# Pairing a minibinder with a strand of a DUF1036 protein

An exposed strand poses a mixed chemical problem: its backbone offers hydrogen bonds, but a partner must also accommodate the side chains around it. On this target, a bacterial DUF1036 domain-containing protein, those include aromatic rings, threonines and arginines. All structures and binding effects described here come from computation, and none has been measured.

Target sequence: MADVRFTNSHGSRVFVAYMRLDHDCGFCGDPWDVRGWVVLDPGETETRPNDTGNRWFYYYAEGEDGSVWAGPFPAEVRQARFDKCACLGVLQGGVNPYHEVGMRQLDLDRFGGVTFT

Starting minibinder, 64 residues: MVRLRQVPAPDSPGVRVYELLSDDGRVRARVKYDPDDDTQVIESGKGLDPPTDEEIVAIVERLR

Predicted complex (target, then binder):
């Protein structure tokens, strides 16, 4: 199984959401899992598994200072801990509703780590 | 001094993409710079160590 390494070299706390292929999420459509948040203090490194070995991995990050690392691949996240199959509908309303962000695509045939600066 | 080479990035609109090269010319990492947000990310090559703190400082200063 390939792991993906996230490292914070940014200087303030970084929060990472990521999306990976997860066959357990196939019951409702395309089998993607979206999970957040990896919390990285400055200098911290965390790893997360890519259990299926799929080539494509997606990430999105926000810094406590308001910095954003975003891309063109839509995913639903919320301002709380979450782990959701992407094909499920999102809960509307409430304190921490889901909203759409854009993720960046990472090619795991070529890359294995992401460093936020 | 770090060795950066800007590359075409048709799949990364609004982001400048660079390759970080090792001394022998192989690609060590991909660097993405978003000038609108002034944010950078370094994607390390599979099985390779991330850049050192000194290299990161040089990359950040080079791209600003």
């Amino acid at each position: 199984m390939a792991d993906v390494r996230f490292t914070n070299s940014h200087g303030s706390r970084v929060f990472v959401a990521y999306m990976r292929l997860d066959h357990d999420c196939g019951f409702c459509g395309d089998p993607w899992d979206v999970r957040g948040w990896v919390v990285l203090d400055p200098g911290e490194t965390e790893t997360r598994p890519n259990d299926t070995g799929n080539r494509w991995f997606y990430y999105y990050a926000e810094g406590e200072d308001g910095s954003v690392w975003a891309g063109p691949f839509p995913a639903e996240v919320r301002q709380a801990r979450f782990d959701k199959c992407a094909c499920l509908g999102v809960l509307q309303g409430g304190v921490n509703p889901y909203h759409e962000v854009g993720m960046r695509q990472l090619d795991l045939d070529r890359f294995g780590g992401v460093t936020f600066t | 001094m770090v060795r950066l080479r800007q590359v075409p990035a048709p799949d990364s609109p609004g982001v400048r993409v660079y390759e970080l090269l090792s001394d022998d010319g192989r690609v060590r990492a991909r660097v993405k710079y978003d000038p609108d947000d002034d944010t950078q990310v370094i994607e390390s090559g599979k099985g390779l160590d991330p850049p050192t703190d000194e290299e990161i400082v040089a990359i950040v200063e080079r791209l600003r």

The binder's fourth strand, residues 39 to 45, runs along the target's C-terminal strand. Each design is compared with the reference, meaning the best design so far. Target residues are labelled as such, and all others belong to the binder.

## The pairing strand and its flanks

Val41Arg sends computed binding sharply down. Val41, on the pairing strand, rests against target Tyr59 and Phe116, whereas the arginine variant has no reliable docking arrangement. A long, charged side chain probably suits this aromatic patch poorly.

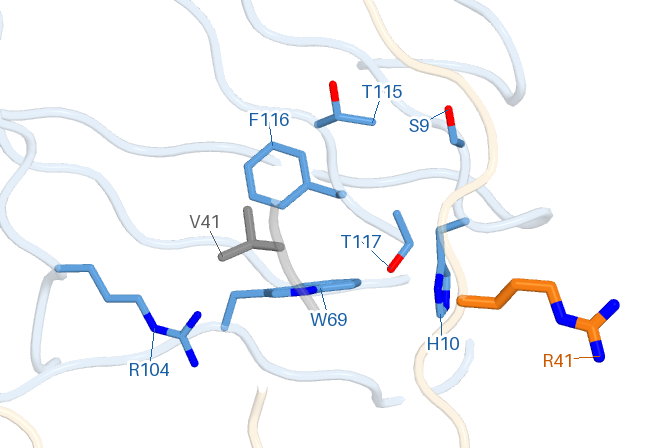
Val41Arg overlaid on the earlier pose near target Trp69, Arg104 and Phe116, with the old side chain gray, the new one orange and target residues blue. The close-ups each come from a single predicted structure, whose polar contacts are dashed; some don't hold up in repeat predictions, and the text doesn't count them.

Arg30Pro, in the third strand, is predicted to impair binding severely. Arg30 lies against target Phe111, despite the nearby positive charge of target Arg110. With proline, no convincing complex emerges, perhaps because it lacks a backbone NH and distorts the binder's sheet.

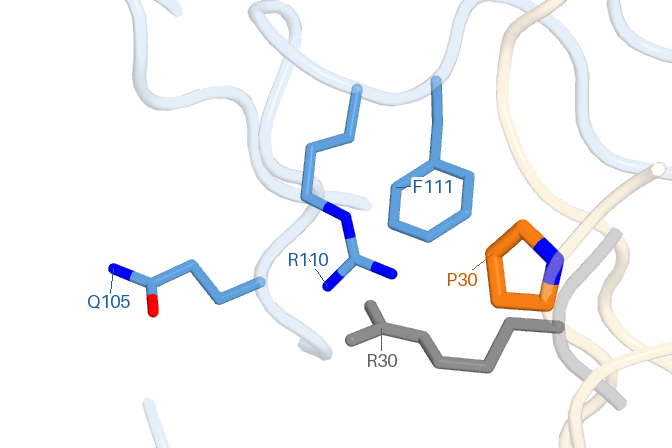
Arg30Pro overlaid on the earlier pose, beside target Arg110 and Phe111.

Leu48Arg is expected to reduce affinity greatly, so the starting design remains the reference. In the loop after the pairing strand, the backbone of Leu48 hydrogen-bonds to target Arg5. The variant cannot be placed with confidence, and repulsion between the arginines is a plausible cause.

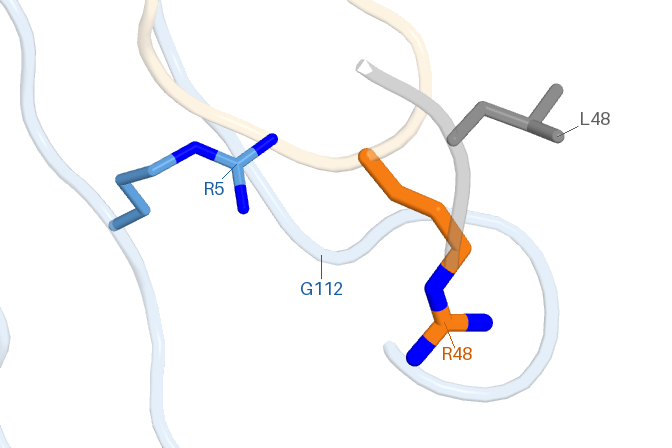
Leu48Arg overlaid on the earlier pose, near target Arg5 and Gly112.

With Gln40Val/Pro50Glu, computed binding goes up, and both substitutions enter the reference. Val40 keeps backbone hydrogen bonds to target Trp69 and Thr117 and adds packing against that threonine, as does Val60. In the loop, Pro50 only grazes target Arg5 and Thr115, while Glu50 forms a salt bridge with the arginine. Valine's preference for strands and the new charge pair could each help, but this design cannot separate them.

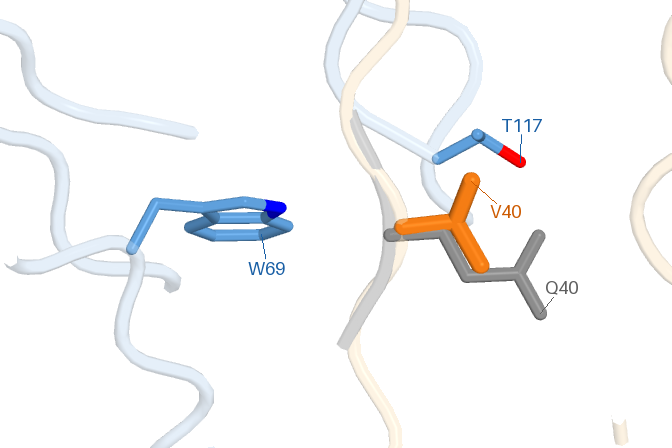
Gln40Val with target Trp69 and Thr117.

Glu43Leu brings a large drop in predicted binding. From the pairing strand, Glu43 hydrogen-bonds to target Tyr59 while lying against target Leu106 and Phe111. Leucine leaves the binding mode uncertain. It can offer a nonpolar surface but no side-chain hydrogen bond, which suggests that the polar tip matters.

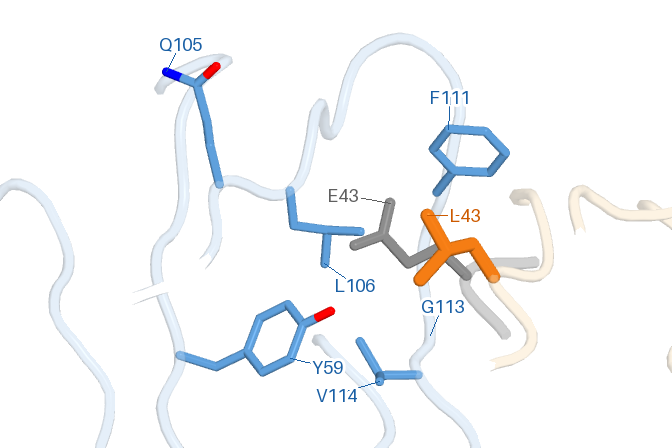
Glu43Leu among target Tyr59, Leu106 and Phe111.

Lys46Gln leaves computed binding about the same and is not kept. In this reference, the loop lysine has no lasting contact with the target. Glutamine reaches target Arg5 and Ile56 meets target Ser9, while Pro13 loses its contact with target Pro72.

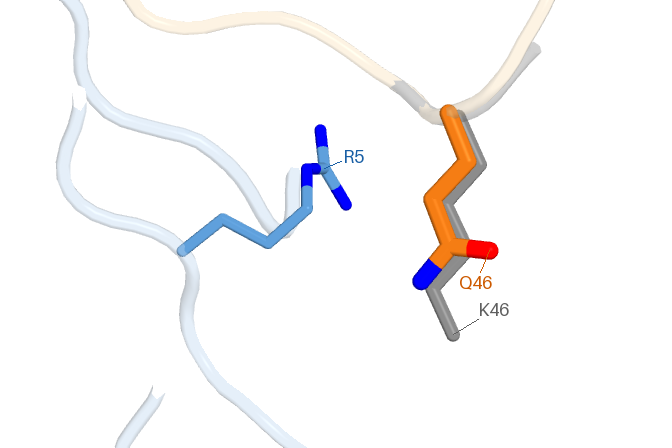
Lys46Gln beside target Arg5.

Ser44Ile is expected to enhance affinity and is carried forward. Both residues pair through their backbones with target Gly112 and Gly113, and isoleucine also packs against the latter. Hydrogen bonds appear from Val40 to target Thr117, Leu48 to target Arg5 and Glu50 to target Thr7, although Pro13, Val40 and Val60 lose packing contacts. A beta-branched side chain may steady the strand in its pairing geometry.

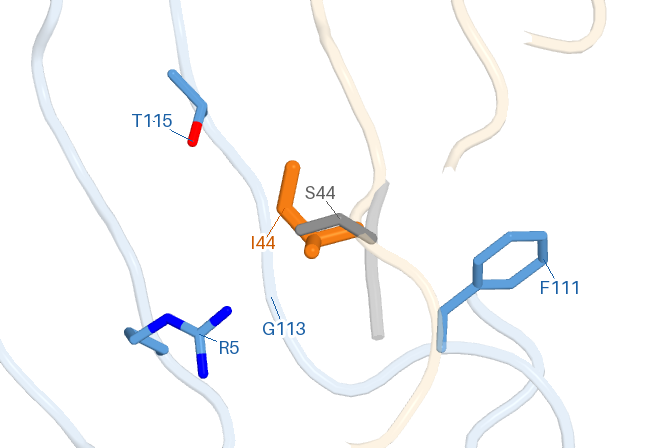
Ser44Ile with target Phe111, Gly113 and Thr115.

Leu48Glu raises computed binding and joins the reference. The backbone hydrogen bond to target Arg5 disappears, and Glu48 hardly contacts that residue, so direct contacts do not explain the gain. Elsewhere, Lys46 settles against target Asp109 and Arg110. Longer-range attraction to target Arg5 would fit the opposite effects of glutamate and arginine at position 48.

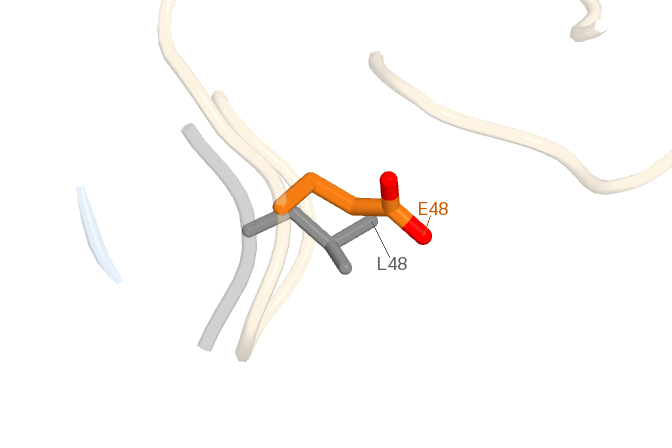
Leu48Glu, with no target residue close enough to be drawn.

## The outer loop and the middle of the strand

Pro13Leu makes no real difference to predicted binding, and the reference stands. Pro13, in an outer loop, only brushes target Pro72. Leucine makes fuller contact with target Gly71 and Pro72, but packing at this edge appears to be worth little.

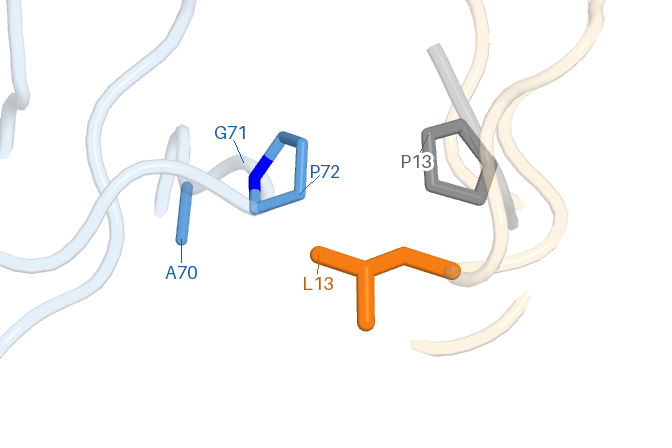
Pro13Leu near target Gly71 and Pro72, with the old binder overlaid on the new pose.

Val41Tyr is predicted to impair binding heavily. In the current reference, Val41 nestles against target Trp69 and Phe116, and tyrosine yields no dependable bound structure. Aromatic neighbours might seem to invite another ring, but there is probably too little room beside the paired backbones.

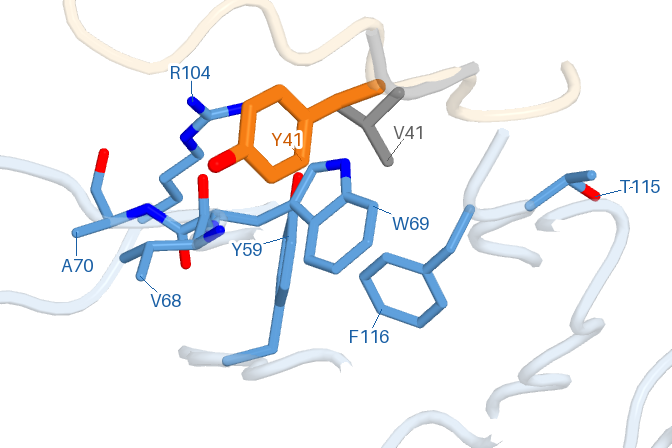
Val41Tyr overlaid on the earlier pose, among target Tyr59, Trp69 and Phe116.

Computed binding falls steeply with Ile42Ser. Serine preserves the backbone pairing with target Thr115 but loses isoleucine's packing against target Thr117. That threonine also loses its contact with Ile56 in the helix and a hydrogen bond with Val40, and the salt bridge from Asp34 to target Arg104 goes. New contacts from Val40, Lys46 and Glu50 do not compensate, suggesting that position 42 needs nonpolar bulk.

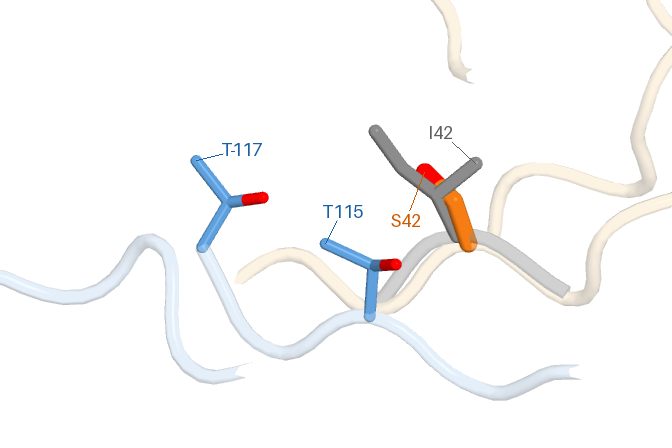
Ile42Ser with target Thr115 and Thr117.

Val41Arg, now made on the current reference, is again expected to reduce affinity greatly. Valine's fit against target Trp69 and Phe116 gives way to an uncertain placement of the binder. Together with the tyrosine result, this points to a size limit, with charge possibly an added burden.

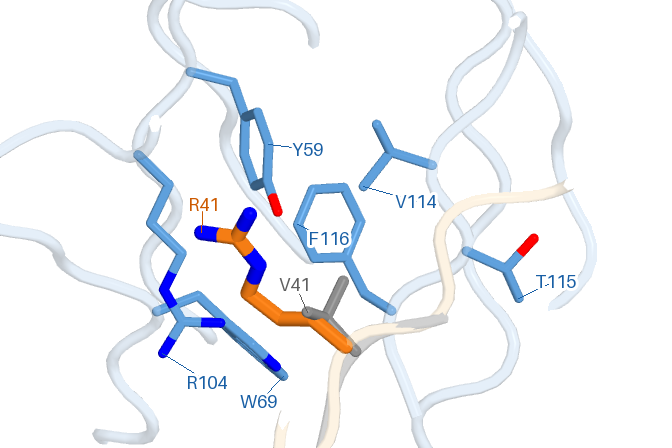
Val41Arg overlaid on the earlier pose, near target Tyr59, Trp69 and Phe116.

## Around the target's arginines

Lys46Leu/Glu50Asn takes computed binding far down. In the reference, Lys46 lies along target Asp109, Arg110 and Phe111 and bonds backbone to backbone with that arginine. Glu50 makes a salt bridge to target Arg5 and hydrogen bonds to target Thr7 and Thr115. Neither replacement holds a stable contact, and the Asp34 salt bridge is lost too. The loop seems to lose its anchoring, though either substitution could be responsible.

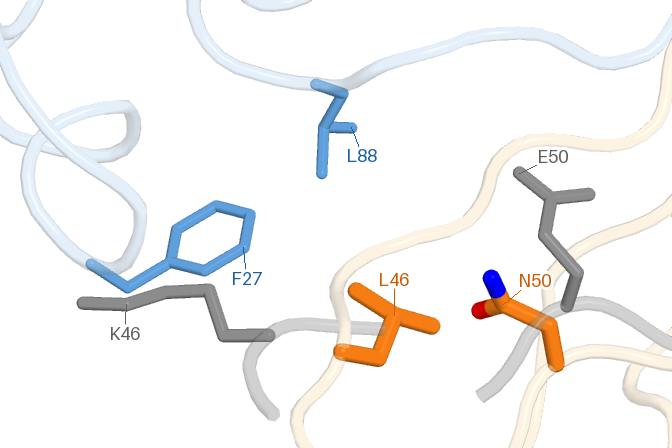
Lys46Leu/Glu50Asn with target Phe27 and Leu88, the old binder overlaid on the new pose.

Pro13Tyr/Gly45Ile is predicted to impair binding. Tyr13 leans on target Pro72, and Ile45, at the end of the pairing strand, meets target Arg110 and Phe111, where the original residues make only glancing contact. Lys46 gains a hydrogen bond to the backbone of target Leu108, but Glu50 loses its bond to target Thr7. Added bulk at either site may disturb the fit.

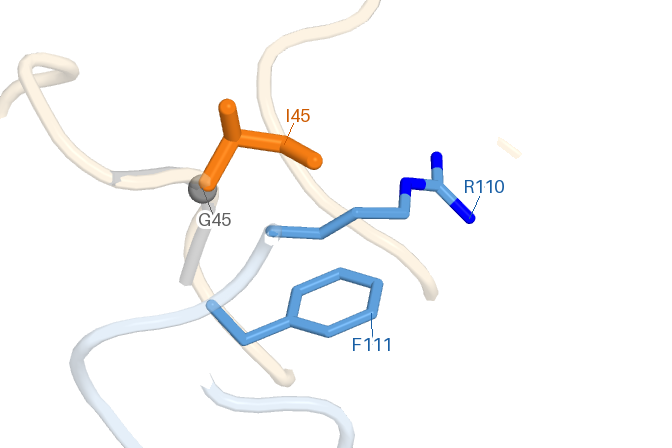
Gly45Ile beside target Arg110 and Phe111.

With Val15Leu, expected affinity is essentially unchanged, so valine stays. The longer loop residue lies against target Arg104, which valine scarcely reaches, while Asp34 loses its salt bridge to the same arginine. The gain and loss may cancel.

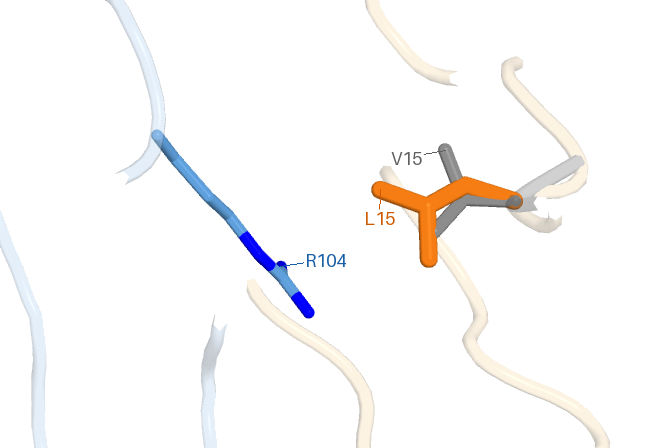
Val15Leu beside target Arg104.

A large loss of computed binding follows Lys46Gln/Glu50Tyr. Gln46 keeps much of lysine's contact and hydrogen-bonds to the backbone of target Leu108 and Phe111. Tyr50 rests on target Arg5 without glutamate's salt bridge or hydrogen bonds, the binder shifts, and the Asp34 salt bridge breaks. Losing Glu50 is a plausible cause, but Lys46Gln alone was neutral only in an earlier reference with different loop contacts, so the blame remains uncertain.

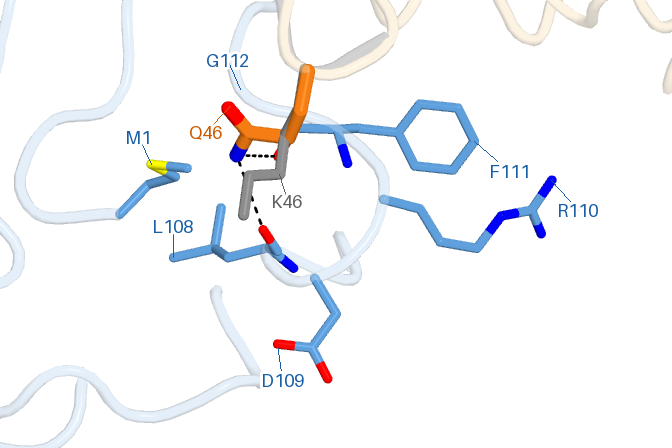
Lys46Gln with target Leu108, Arg110 and Phe111.

## Branched side chains along the strand

Thr39Glu/Ile42Val is expected to reduce affinity substantially. Glu39 retains threonine's packing against target Ser67 and Trp69, but trades a hydrogen bond to the backbone of target Val68 for one to that serine. Val42 keeps its backbone pairing yet, like serine, loses contact with target Thr117. Glu50 gains packing against target Thr7, while the Asp34 salt bridge and some Lys46 packing disappear. Either substitution may contribute.

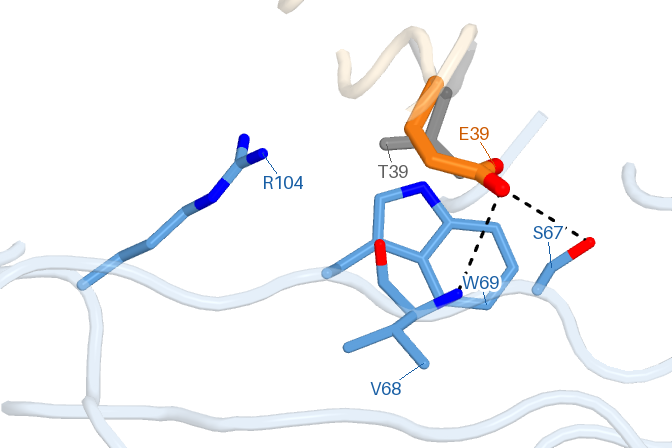
Thr39Glu with target Ser67, Val68 and Trp69.

Ile44Val leaves predicted binding about level, and isoleucine is retained. Valine makes the same backbone bonds to target Gly112 and Gly113 and the same packing, although Glu50 loses its hydrogen bond to target Thr7. This fits the idea that branching matters more than length here.

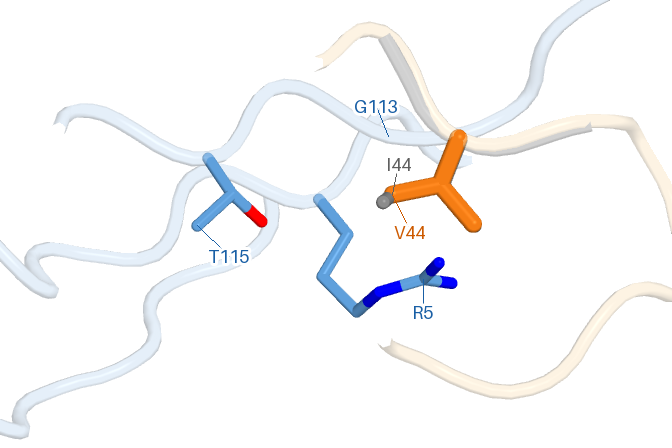
Ile44Val with target Arg5, Gly113 and Thr115.

## The interface as a whole

The best design carries Gln40Val/Ser44Ile/Leu48Glu/Pro50Glu. Its computed binding is far better than that of the start, and its interface is predicted with confidence.

Final sequence: MVRLRQVPAPDSPGVRVYELLSDDGRVRARVKYDPDDDTVVIEIGKGEDEPTDEEIVAIVERLR

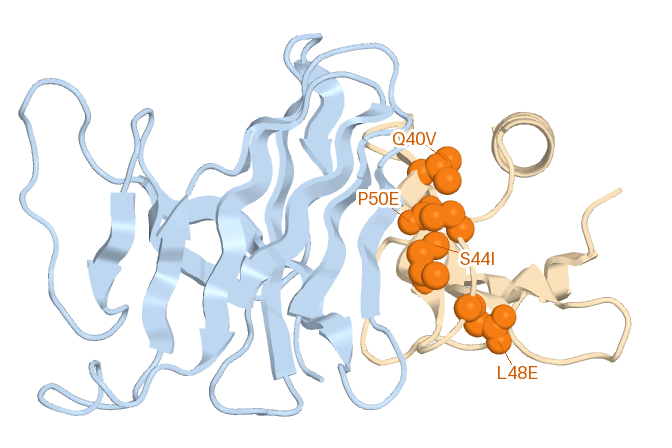
The whole final complex, with the target pale blue, the binder pale orange and side chains that differ from the start as orange spheres.

The predictions favor a binder strand that pairs through positions 40, 42 and 44 with the target's backbone from Gly112 to Thr117. Along it, they prefer a compact valine at 41 against target Trp69 and Phe116, isoleucine at 42 against target Thr117, glutamate at 43 reaching target Tyr59, and isoleucine or valine at 44. They also favor an acidic loop near target Arg5, with glutamate at 48 and 50. Thr39, Val40, Lys46 and Glu50 look worth keeping, though their support comes from contacts and paired substitutions.

The same predictions argue against large residues at 41, serine at 42, leucine at 43, arginine at 48 and proline at 30. Extra nonpolar contact from positions 13 and 15 brings no clear computed benefit.